# Exploring a minibinder interface on a Streptomyces primase/polymerase

An arginine on a target helix, flanked by alanines and further arginines, offered a binder both a positive charge and a long stalk to pack against. The target was a Streptomyces protein containing a bifunctional DNA primase/polymerase N-terminal domain. All structures and binding effects here were computed, not measured, and may be mistaken.

Target sequence: MDHHRHCPAGRVRRGVPDNLLEPTGRLSNVLAAWARGGPAEVPAGIGFDVLRMPAGLARPALARMRAYGTRTGPVVFGPSGAEFLVRVHSAGGWREPDAALLPRGELVLLPPPEAGPDRPVGERAWLVRPVHHCAGMASGWGVAWGGELSEPYREAHAARAETAADPAS

Starting binder, 77 residues: SKEVIEFLKTIIKTYPFLSKEEFRKEAKQGLKLIDNSDLSEEERDQFYEIIEAIGDYYNGGYYDDDFDELIDAVLNQ

The predicted pose of the binder on its target:
């Protein structure tokens, strides 16, 4: 039995991570907000943790994550920066500069899964779209382990700081 | 920016013949070239996306038409 594809018996909503949203008690409200064409409010720290990174480091960090084989979960790009959805309790040792683990209960705005950089919703777009997993599956499916993101982020951050200090070299 | 474009041309041509570890090593050097380039933020992001797409190849991702468009933009700059 392959649990990472689709629900065996239920309606599958492509790109909707039921397993991450259902624990918040907001899955129905999220779906309704998306159906109305807006982003949805979801509390951090319940179905997933959120690491918020500076907007300018999103692509340099993602490129490193992909090149180094670091698993990435969904990433939302918006006015507050790049928000990486990670497994709850997986980023407790996060000490990297200019990025922060959001406190439990802080609301984030998630756009509909189809909202990419070419068609943002509420000024938000998925740089990495969520993958559907059924409600009742473990909350860690479809998200990264937060501690694994530290090294690629640190490298991107250090490189950007070097460039800012001497942009001609 | 010429160094970045030459790196990208090389890695696009060679990545199917590199091991994952060899690609990681080359990508690490190339990402520093992109970081230190005098390109605009938007141009650097396009180049980062190419490295991201090649990295997806090593992680079981798939290749699509958008990748070809990015390659054409870089190579015909």
């Amino acid at each position: 039995m392959d649990h990472h594809r689709h629900c065996p018996a239920g309606r599958v909503r492509r790109g909707v991570p039921d397993n991450l949203l259902e624990p918040t008690g907001r899955l129905s409200n999220v779906l309704a907000a998306w159906a109305r064409g807006g982003p949805a409010e979801v509390p951090a720290g319940i179905g997933f943790d959120v690491l918020r990174m500076p907007a300018g480091l999103a692509r340099p960090a993602l490129a490193r994550m992909r090149a180094y084989g670091t698993r990435t979960g969904p990433v939302v790009f918006g006015p507050s920066g790049a928000e990486f959805l990670v497994r709850v309790h997986s980023a407790g040792g996060w000490r990297e500069p200019d990025a922060a683990l959001l406190p439990r209960g802080e609301l984030v705005l998630l756009p509909p899964p189809e909202a990419g950089p070419d068609r943002p919703v509420g000024e938000r777009a998925w740089l990495v779209r969520p993958v559907h997993h059924c409600a009742g599956m473990a909350s860690g499916w479809g998200v990264a382990w937060g501690g694994e993101l530290s090294e690629p982020y640190r490298e991107a951050h250090a490189a950007r700081a070097e460039t800012a200090a001497d942009p001609a070299s | 920016s010429k160094e970045v474009i030459e790196f990208l041309k090389t890695i696009i041509k060679t990545y199917p013949f590199l091991s994952k570890e060899e690609f990681r090593k080359e990508a690490k050097q190339g990402l520093k070239l992109i970081d230190n380039s005098d390109l605009s933020e938007e141009e650097r992001d396009q180049f980062y996306e190419i490295i991201e797409a090649i990295g997806d190849y090593y992680n079981g991702g798939y290749y699509d038409d958008d990748f070809d468009e990015l390659i054409d933009a870089v190579l015909n700059q």

That arginine, Arg66, shared its helix with Arg59, Ala63, Arg64 and Ala67, which faced the binder's second and third helices. Each candidate carried substitutions in the binder and was compared with the incumbent, the best design up to that point.

## R24A and L31M

R24A with L31M scored below the starting design. Binder Arg24 had hydrogen-bonded to the backbone of target Tyr68 and packed against that residue, while binder Leu31 had rested on target Arg64. The candidate had no reliable pose, leaving the cause open.

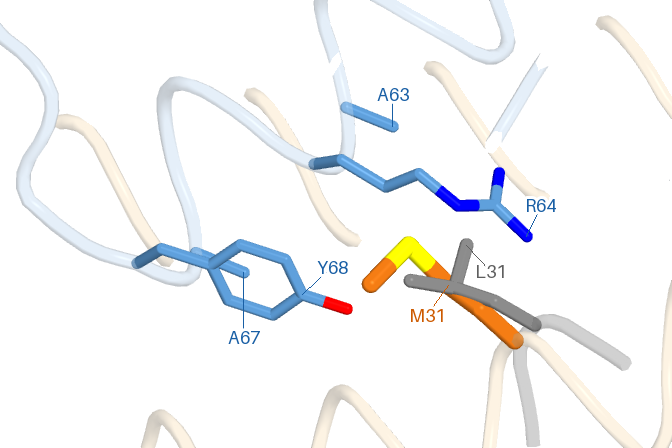
L31M near target Ala63, Arg64, Ala67 and Tyr68, with the old side chain gray, the new one orange and target residues blue. The close-ups each come from a single predicted structure, whose polar contacts are dashed; some don't hold up in repeat predictions, and the text doesn't count them.

## E52I

E52I was predicted to improve binding greatly and became the incumbent. In the binder's third helix, glutamate had formed salt bridges with target Arg59 and Arg66. Isoleucine instead packed against target Arg59, Leu62 and Ala63, and the pose shifted, bringing binder Arg24 and Ala27 onto target Ala67. Covering this nonpolar patch was apparently worth more than both charge pairs.

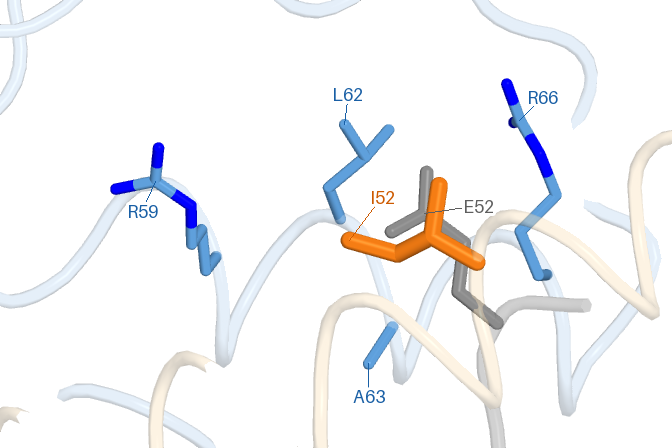
E52I beside target Arg59, Leu62, Ala63 and Arg66.

## K28L, D35N, I52M and Y63F

Together, K28L, D35N, I52M and Y63F were computed to be strongly unfavorable. They altered Lys28, which had lain against target Ala67 and Tyr68; Asp35, paired with target Arg64; the new isoleucine; and a loop tyrosine touching target Arg11. No dependable pose emerged, and blame could not be apportioned from this candidate.

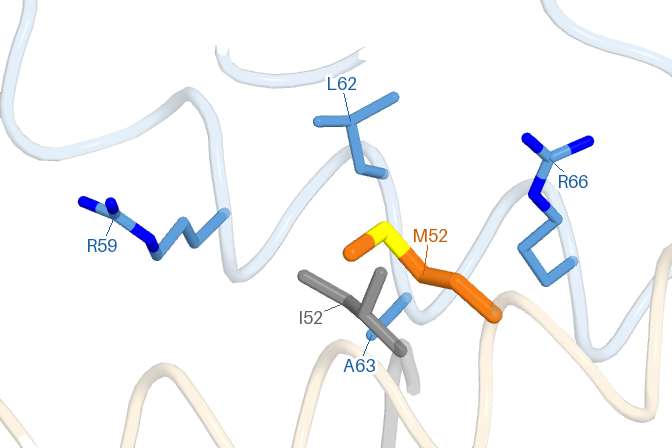
I52M with target Arg59, Leu62, Ala63 and Arg66.

## R24L

R24L alone scored far below the incumbent. The arginine had packed against target Ala67 and Gly69, and with leucine the binder could not be placed with confidence. This helix-end site may have preferred a flexible side chain with a polar tip.

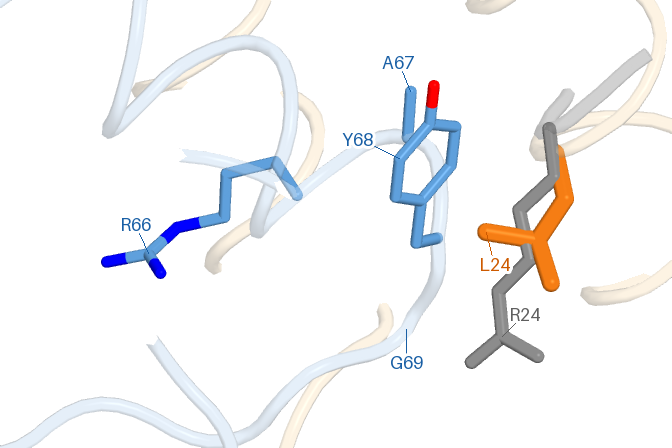
R24L near target Ala67, Tyr68 and Gly69.

## E41K

E41K left predicted binding essentially unchanged and was not kept. Glutamate had grazed target Gly56, whereas lysine packed against it, and binder Tyr63 lost touch with target Arg11. Tolerance of a charge reversal suggested a peripheral position.

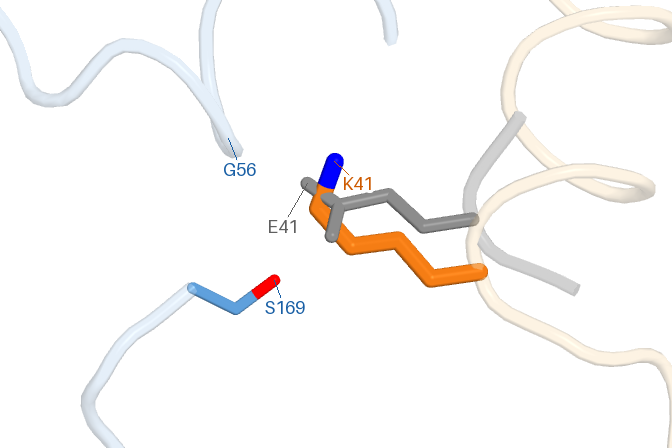
E41K with target Gly56 and Ser169.

## D35N

On its own, D35N was predicted to impair binding severely. The aspartate in the second helix had formed a salt bridge with target Arg64. Asparagine was nearly the same size but neutral, and yielded no trustworthy pose, pointing to the charge as the important feature.

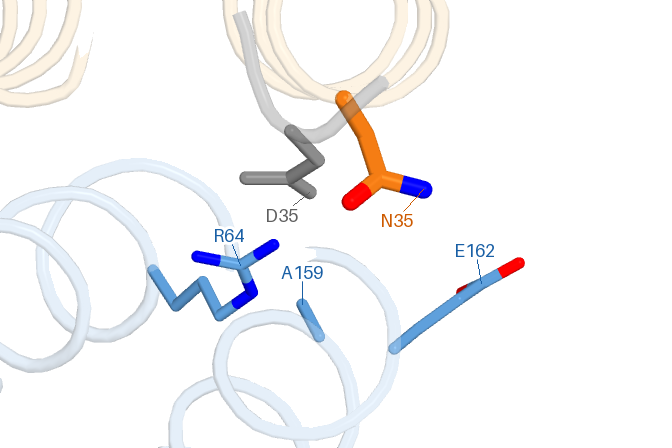
D35N near target Arg64, Ala159 and Glu162.

## R24K and E49R

The pair R24K and E49R was computed to be unfavorable. In a shifted pose, binder Lys24 lay against target Tyr68 instead of Ala67 and Gly69. Binder Arg49 replaced a salt bridge to target Arg59 with neighboring positive charges, a plausible but unisolated source of the loss.

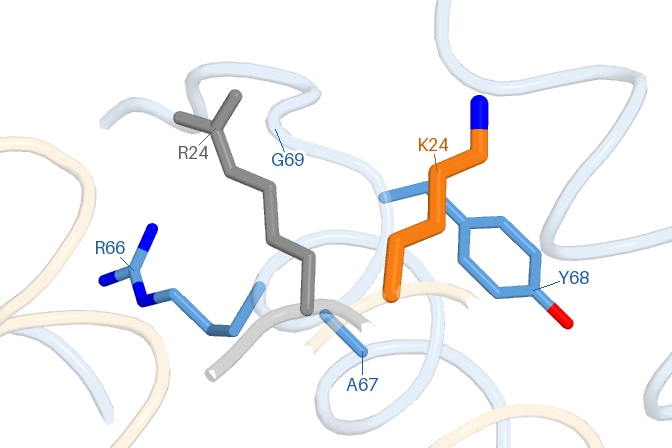
R24K beside target Ala67, Tyr68 and Gly69.

## L31I

L31I scored above the incumbent and was carried forward. Both side chains packed against target Ala63 and Arg64, and the only contact change was binder Tyr63 leaving target Arg11. Isoleucine's branching may have fitted better, but the contacts did not explain the gain.

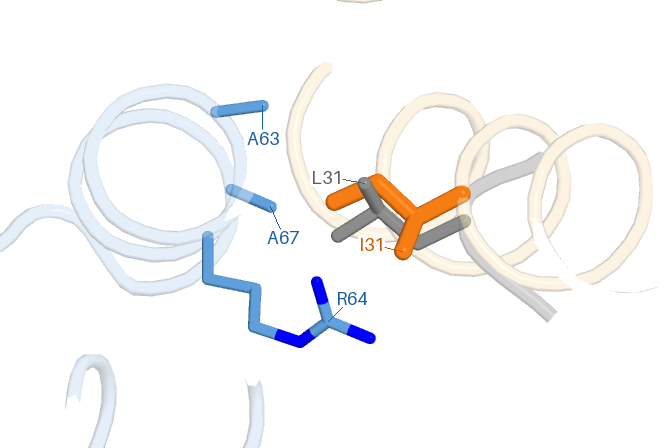
L31I against target Ala63, Arg64 and Ala67.

## I31F, I52R, D56V and D65E

Combining I31F, I52R, D56V and D65E was predicted to impair binding greatly. The pose moved, with binder Phe31 spreading onto target Ala67 and Tyr68, and Glu65 brushing target Arg129. Binder Arg52 hydrogen-bonded to the backbone of target Leu127 but brought positive charge beside target Arg66, just as Val56 gave up the salt bridge to it. Poorer charge matching probably contributed.

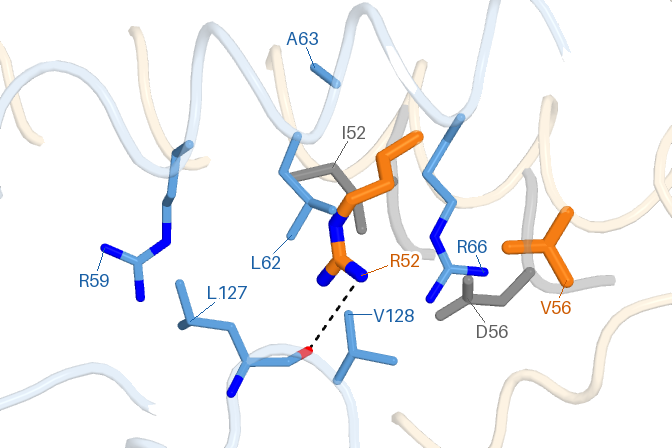
I52R and D56V around target Leu62, Ala63, Arg66 and Leu127.

## F23H, R24W, D45Q and D56N

The candidate with F23H, R24W, D45Q and D56N scored below the incumbent. Binder His23 lost a faint contact with target Arg66, while Trp24 still covered target Ala67 and Gly69. Binder Gln45 exchanged packing on target Arg59 for a backbone hydrogen bond to target Gly56, and Asn56 held target Arg66 by a hydrogen bond instead of a salt bridge. No single cause stood out.

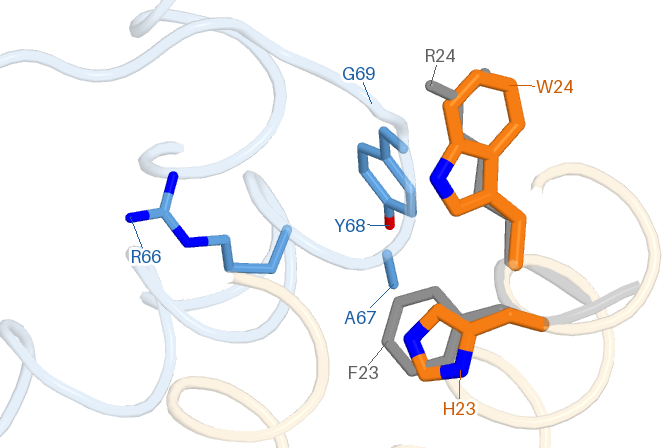
R24W and F23H near target Arg66, Ala67, Tyr68 and Gly69.

## R24Q, E41Q, E49D and D56N

R24Q, E41Q, E49D and D56N were jointly computed to be favorable, and all were kept. Binder Gln24 stayed on target Ala67, Asp49 preserved the salt bridge to target Arg59, and Asn56 hydrogen-bonded to target Arg66. Gln41 surrendered a salt bridge that the incumbent's glutamate made with target Arg160.

Elsewhere, binder Phe23 and Asn59 packed against target Arg66, and Phe67 against target Pro117. The added packing may have outweighed the lost charge pairs, though no substitution could be credited individually.

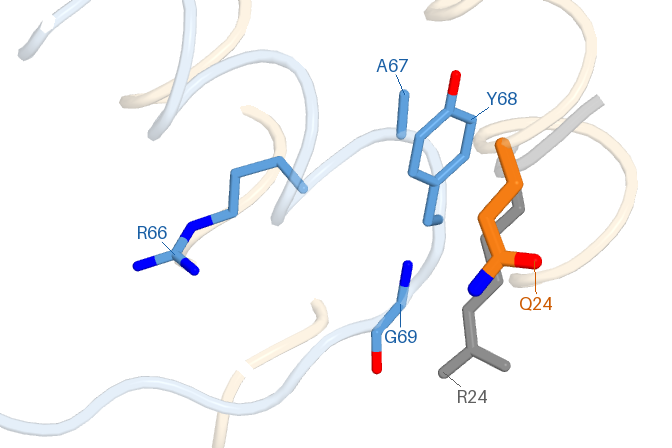
R24Q beside target Ala67, Tyr68 and Gly69.

## K20R

K20R scored about level with the incumbent, which stayed. Lysine had only skimmed target Gly69 and arginine made no lasting contact, so little seemed to depend on this position.

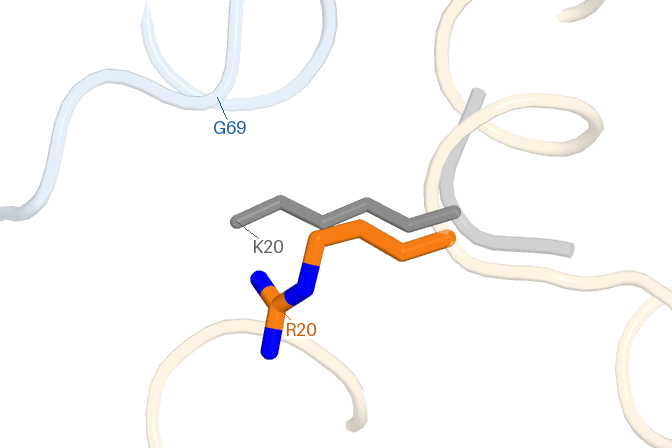
K20R near target Gly69.

## Y63R and D68L

Y63R with D68L was computed to be neutral and was not retained. Neither the loop position nor the fourth-helix position steadily contacted the target, before or after. A new hydrogen bond from binder Asn56 to the backbone of target Leu127 brought no evident benefit.

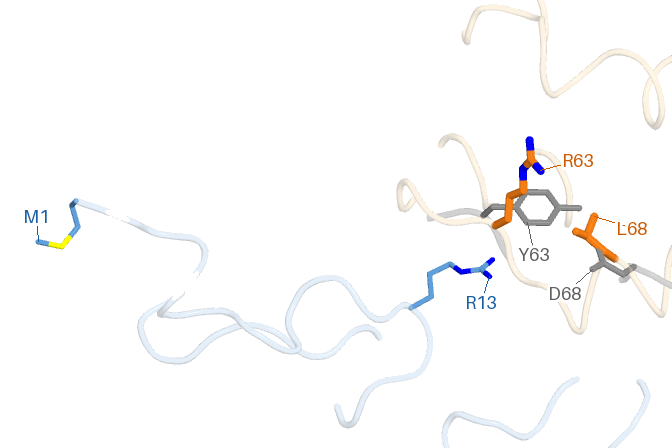
Y63R and D68L with target Met1 and Arg13.

## D35Y

D35Y was computed to be highly unfavorable. Tyrosine removed the charge that had paired with target Arg64, and no credible pose remained. Bulk may have added to the problem, but the similar result with asparagine implicated the missing salt bridge.

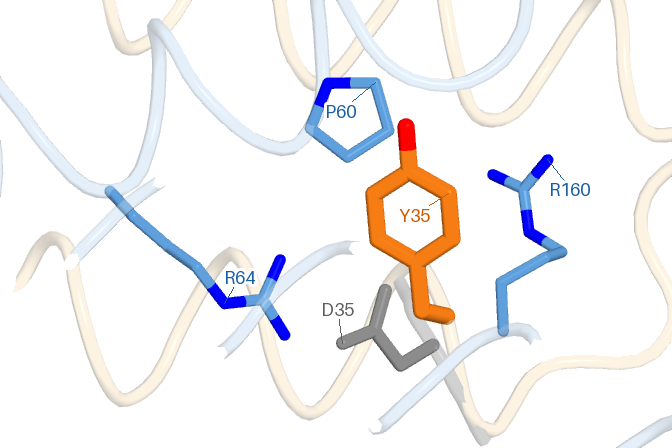
D35Y, overlaid on the incumbent's pose, near target Pro60, Arg64 and Arg160.

## F23W, G55L, N59R and D65Q

With F23W, G55L, N59R and D65Q, the candidate scored far below the incumbent. Binder Phe23, Gly55 and Asn59 had all bordered target Arg66, with Asn59 also bonding to the backbone of target Thr72; binder Asp65 had grazed target Arg14. Extra bulk and positive charge around target Arg66 might have been responsible, but without a settled pose this remained conjecture.

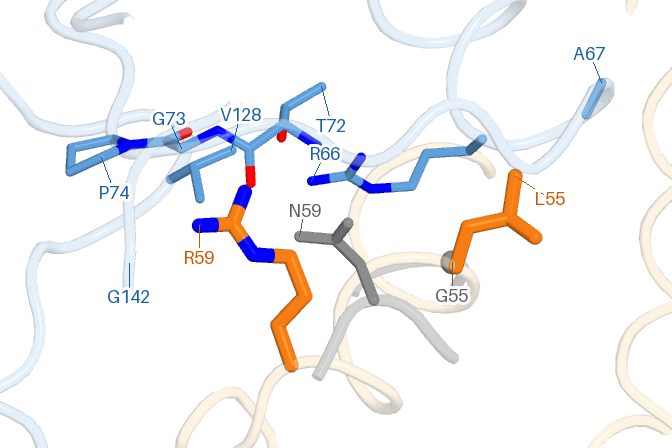
N59R and G55L, overlaid on the incumbent's pose, near target Arg66, Thr72 and Val128.

## Y48I, Y63E, D65E and F67E

A large predicted impairment of binding followed Y48I, Y63E, D65E and F67E. The pose shifted, binder Ile48 lacked tyrosine's contact with target Pro60, and Glu67 lost phenylalanine's packing on target Pro117. Binder Glu65 gained a salt bridge to target Arg14 and Glu63 brushed target Val131, apparently too little to replace two rings lying against prolines.

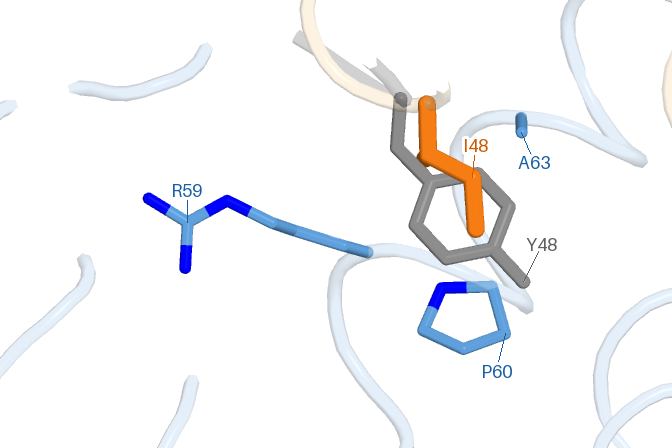
Y48I against target Arg59, Pro60 and Ala63.

## N59Q and G61L

N59Q with G61L was predicted to improve binding and became the incumbent. The longer glutamine kept asparagine's contacts and added hydrogen bonds to target Arg66 and the backbone of target Thr70. Leucine, replacing a loop glycine with no steady contact, lightly touched target Val12, Arg66, Val128, Val131 and Trp141. Binder Tyr62 also engaged target Arg129, while binder Phe23 left target Arg66. Either substitution could have driven the gain.

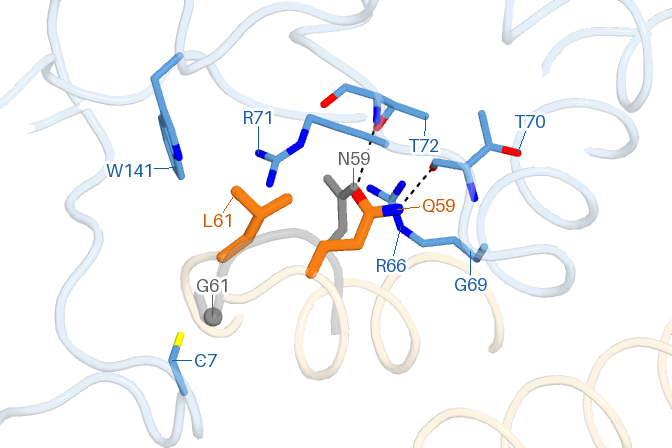
N59Q and G61L near target Arg66, Thr70, Thr72 and Trp141.

## E26L, A27G, Y62L and D65E

E26L, A27G, Y62L and D65E together scored below the incumbent. Binder position 26 remained out of contact, and Gly27 retained little of alanine's packing on target Ala67. Binder Leu62 lost tyrosine's contacts with target Arg129 and Val131, including a backbone hydrogen bond. The salt bridge to target Arg14 passed from binder position 65 to Asp64. Thinner packing was a plausible explanation.

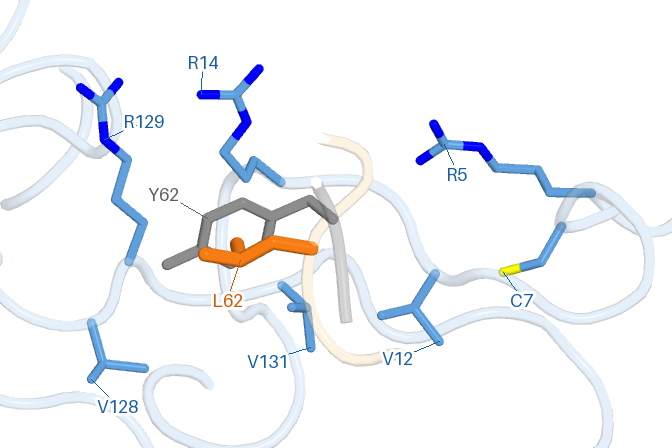
Y62L among target Val12, Arg14, Arg129 and Val131.

## What the target favored

The best design carried R24Q, L31I, E41Q, E49D, E52I, D56N, N59Q and G61L. It scored far above the start, with a confidently predicted interface.

Final binder: SKEVIEFLKTIIKTYPFLSKEEFQKEAKQGIKLIDNSDLSQEERDQFYDIIIAIGNYYQGLYYDDDFDELIDAVLNQ

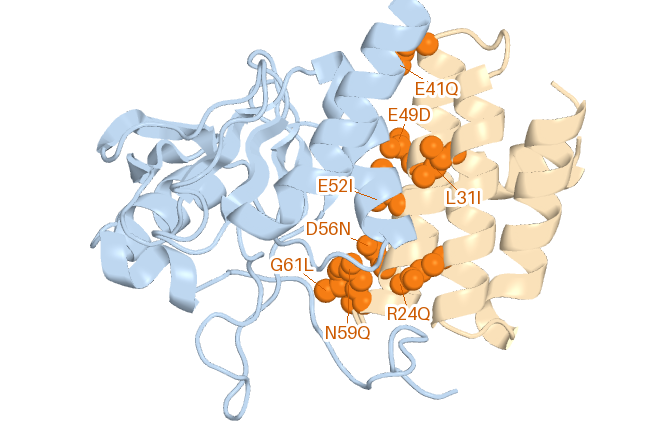
The final complex, with the target pale blue, the binder pale orange and side chains differing from the start as orange spheres.

The predictions favored isoleucine at binder positions 31 and 52, covering target Ala63 and its neighbors, and aspartate at 35, paired with target Arg64. Single substitutions supported these choices directly.

Evidence from combined substitutions favored an acid at 49 facing target Arg59, and amides at 56 and 59 bonding to target Arg66. It also supported Gln24 and Ala27 against target Ala67, and aromatic rings at binder positions 48, 62 and 67 against target Pro60, Arg129 and Pro117, respectively.

The predictions argued against neutralizing binder Asp35, restoring glutamate at 52 or placing leucine at 24. More tentatively, they discouraged removing those rings or setting positive charges beside target Arg59 and Arg66.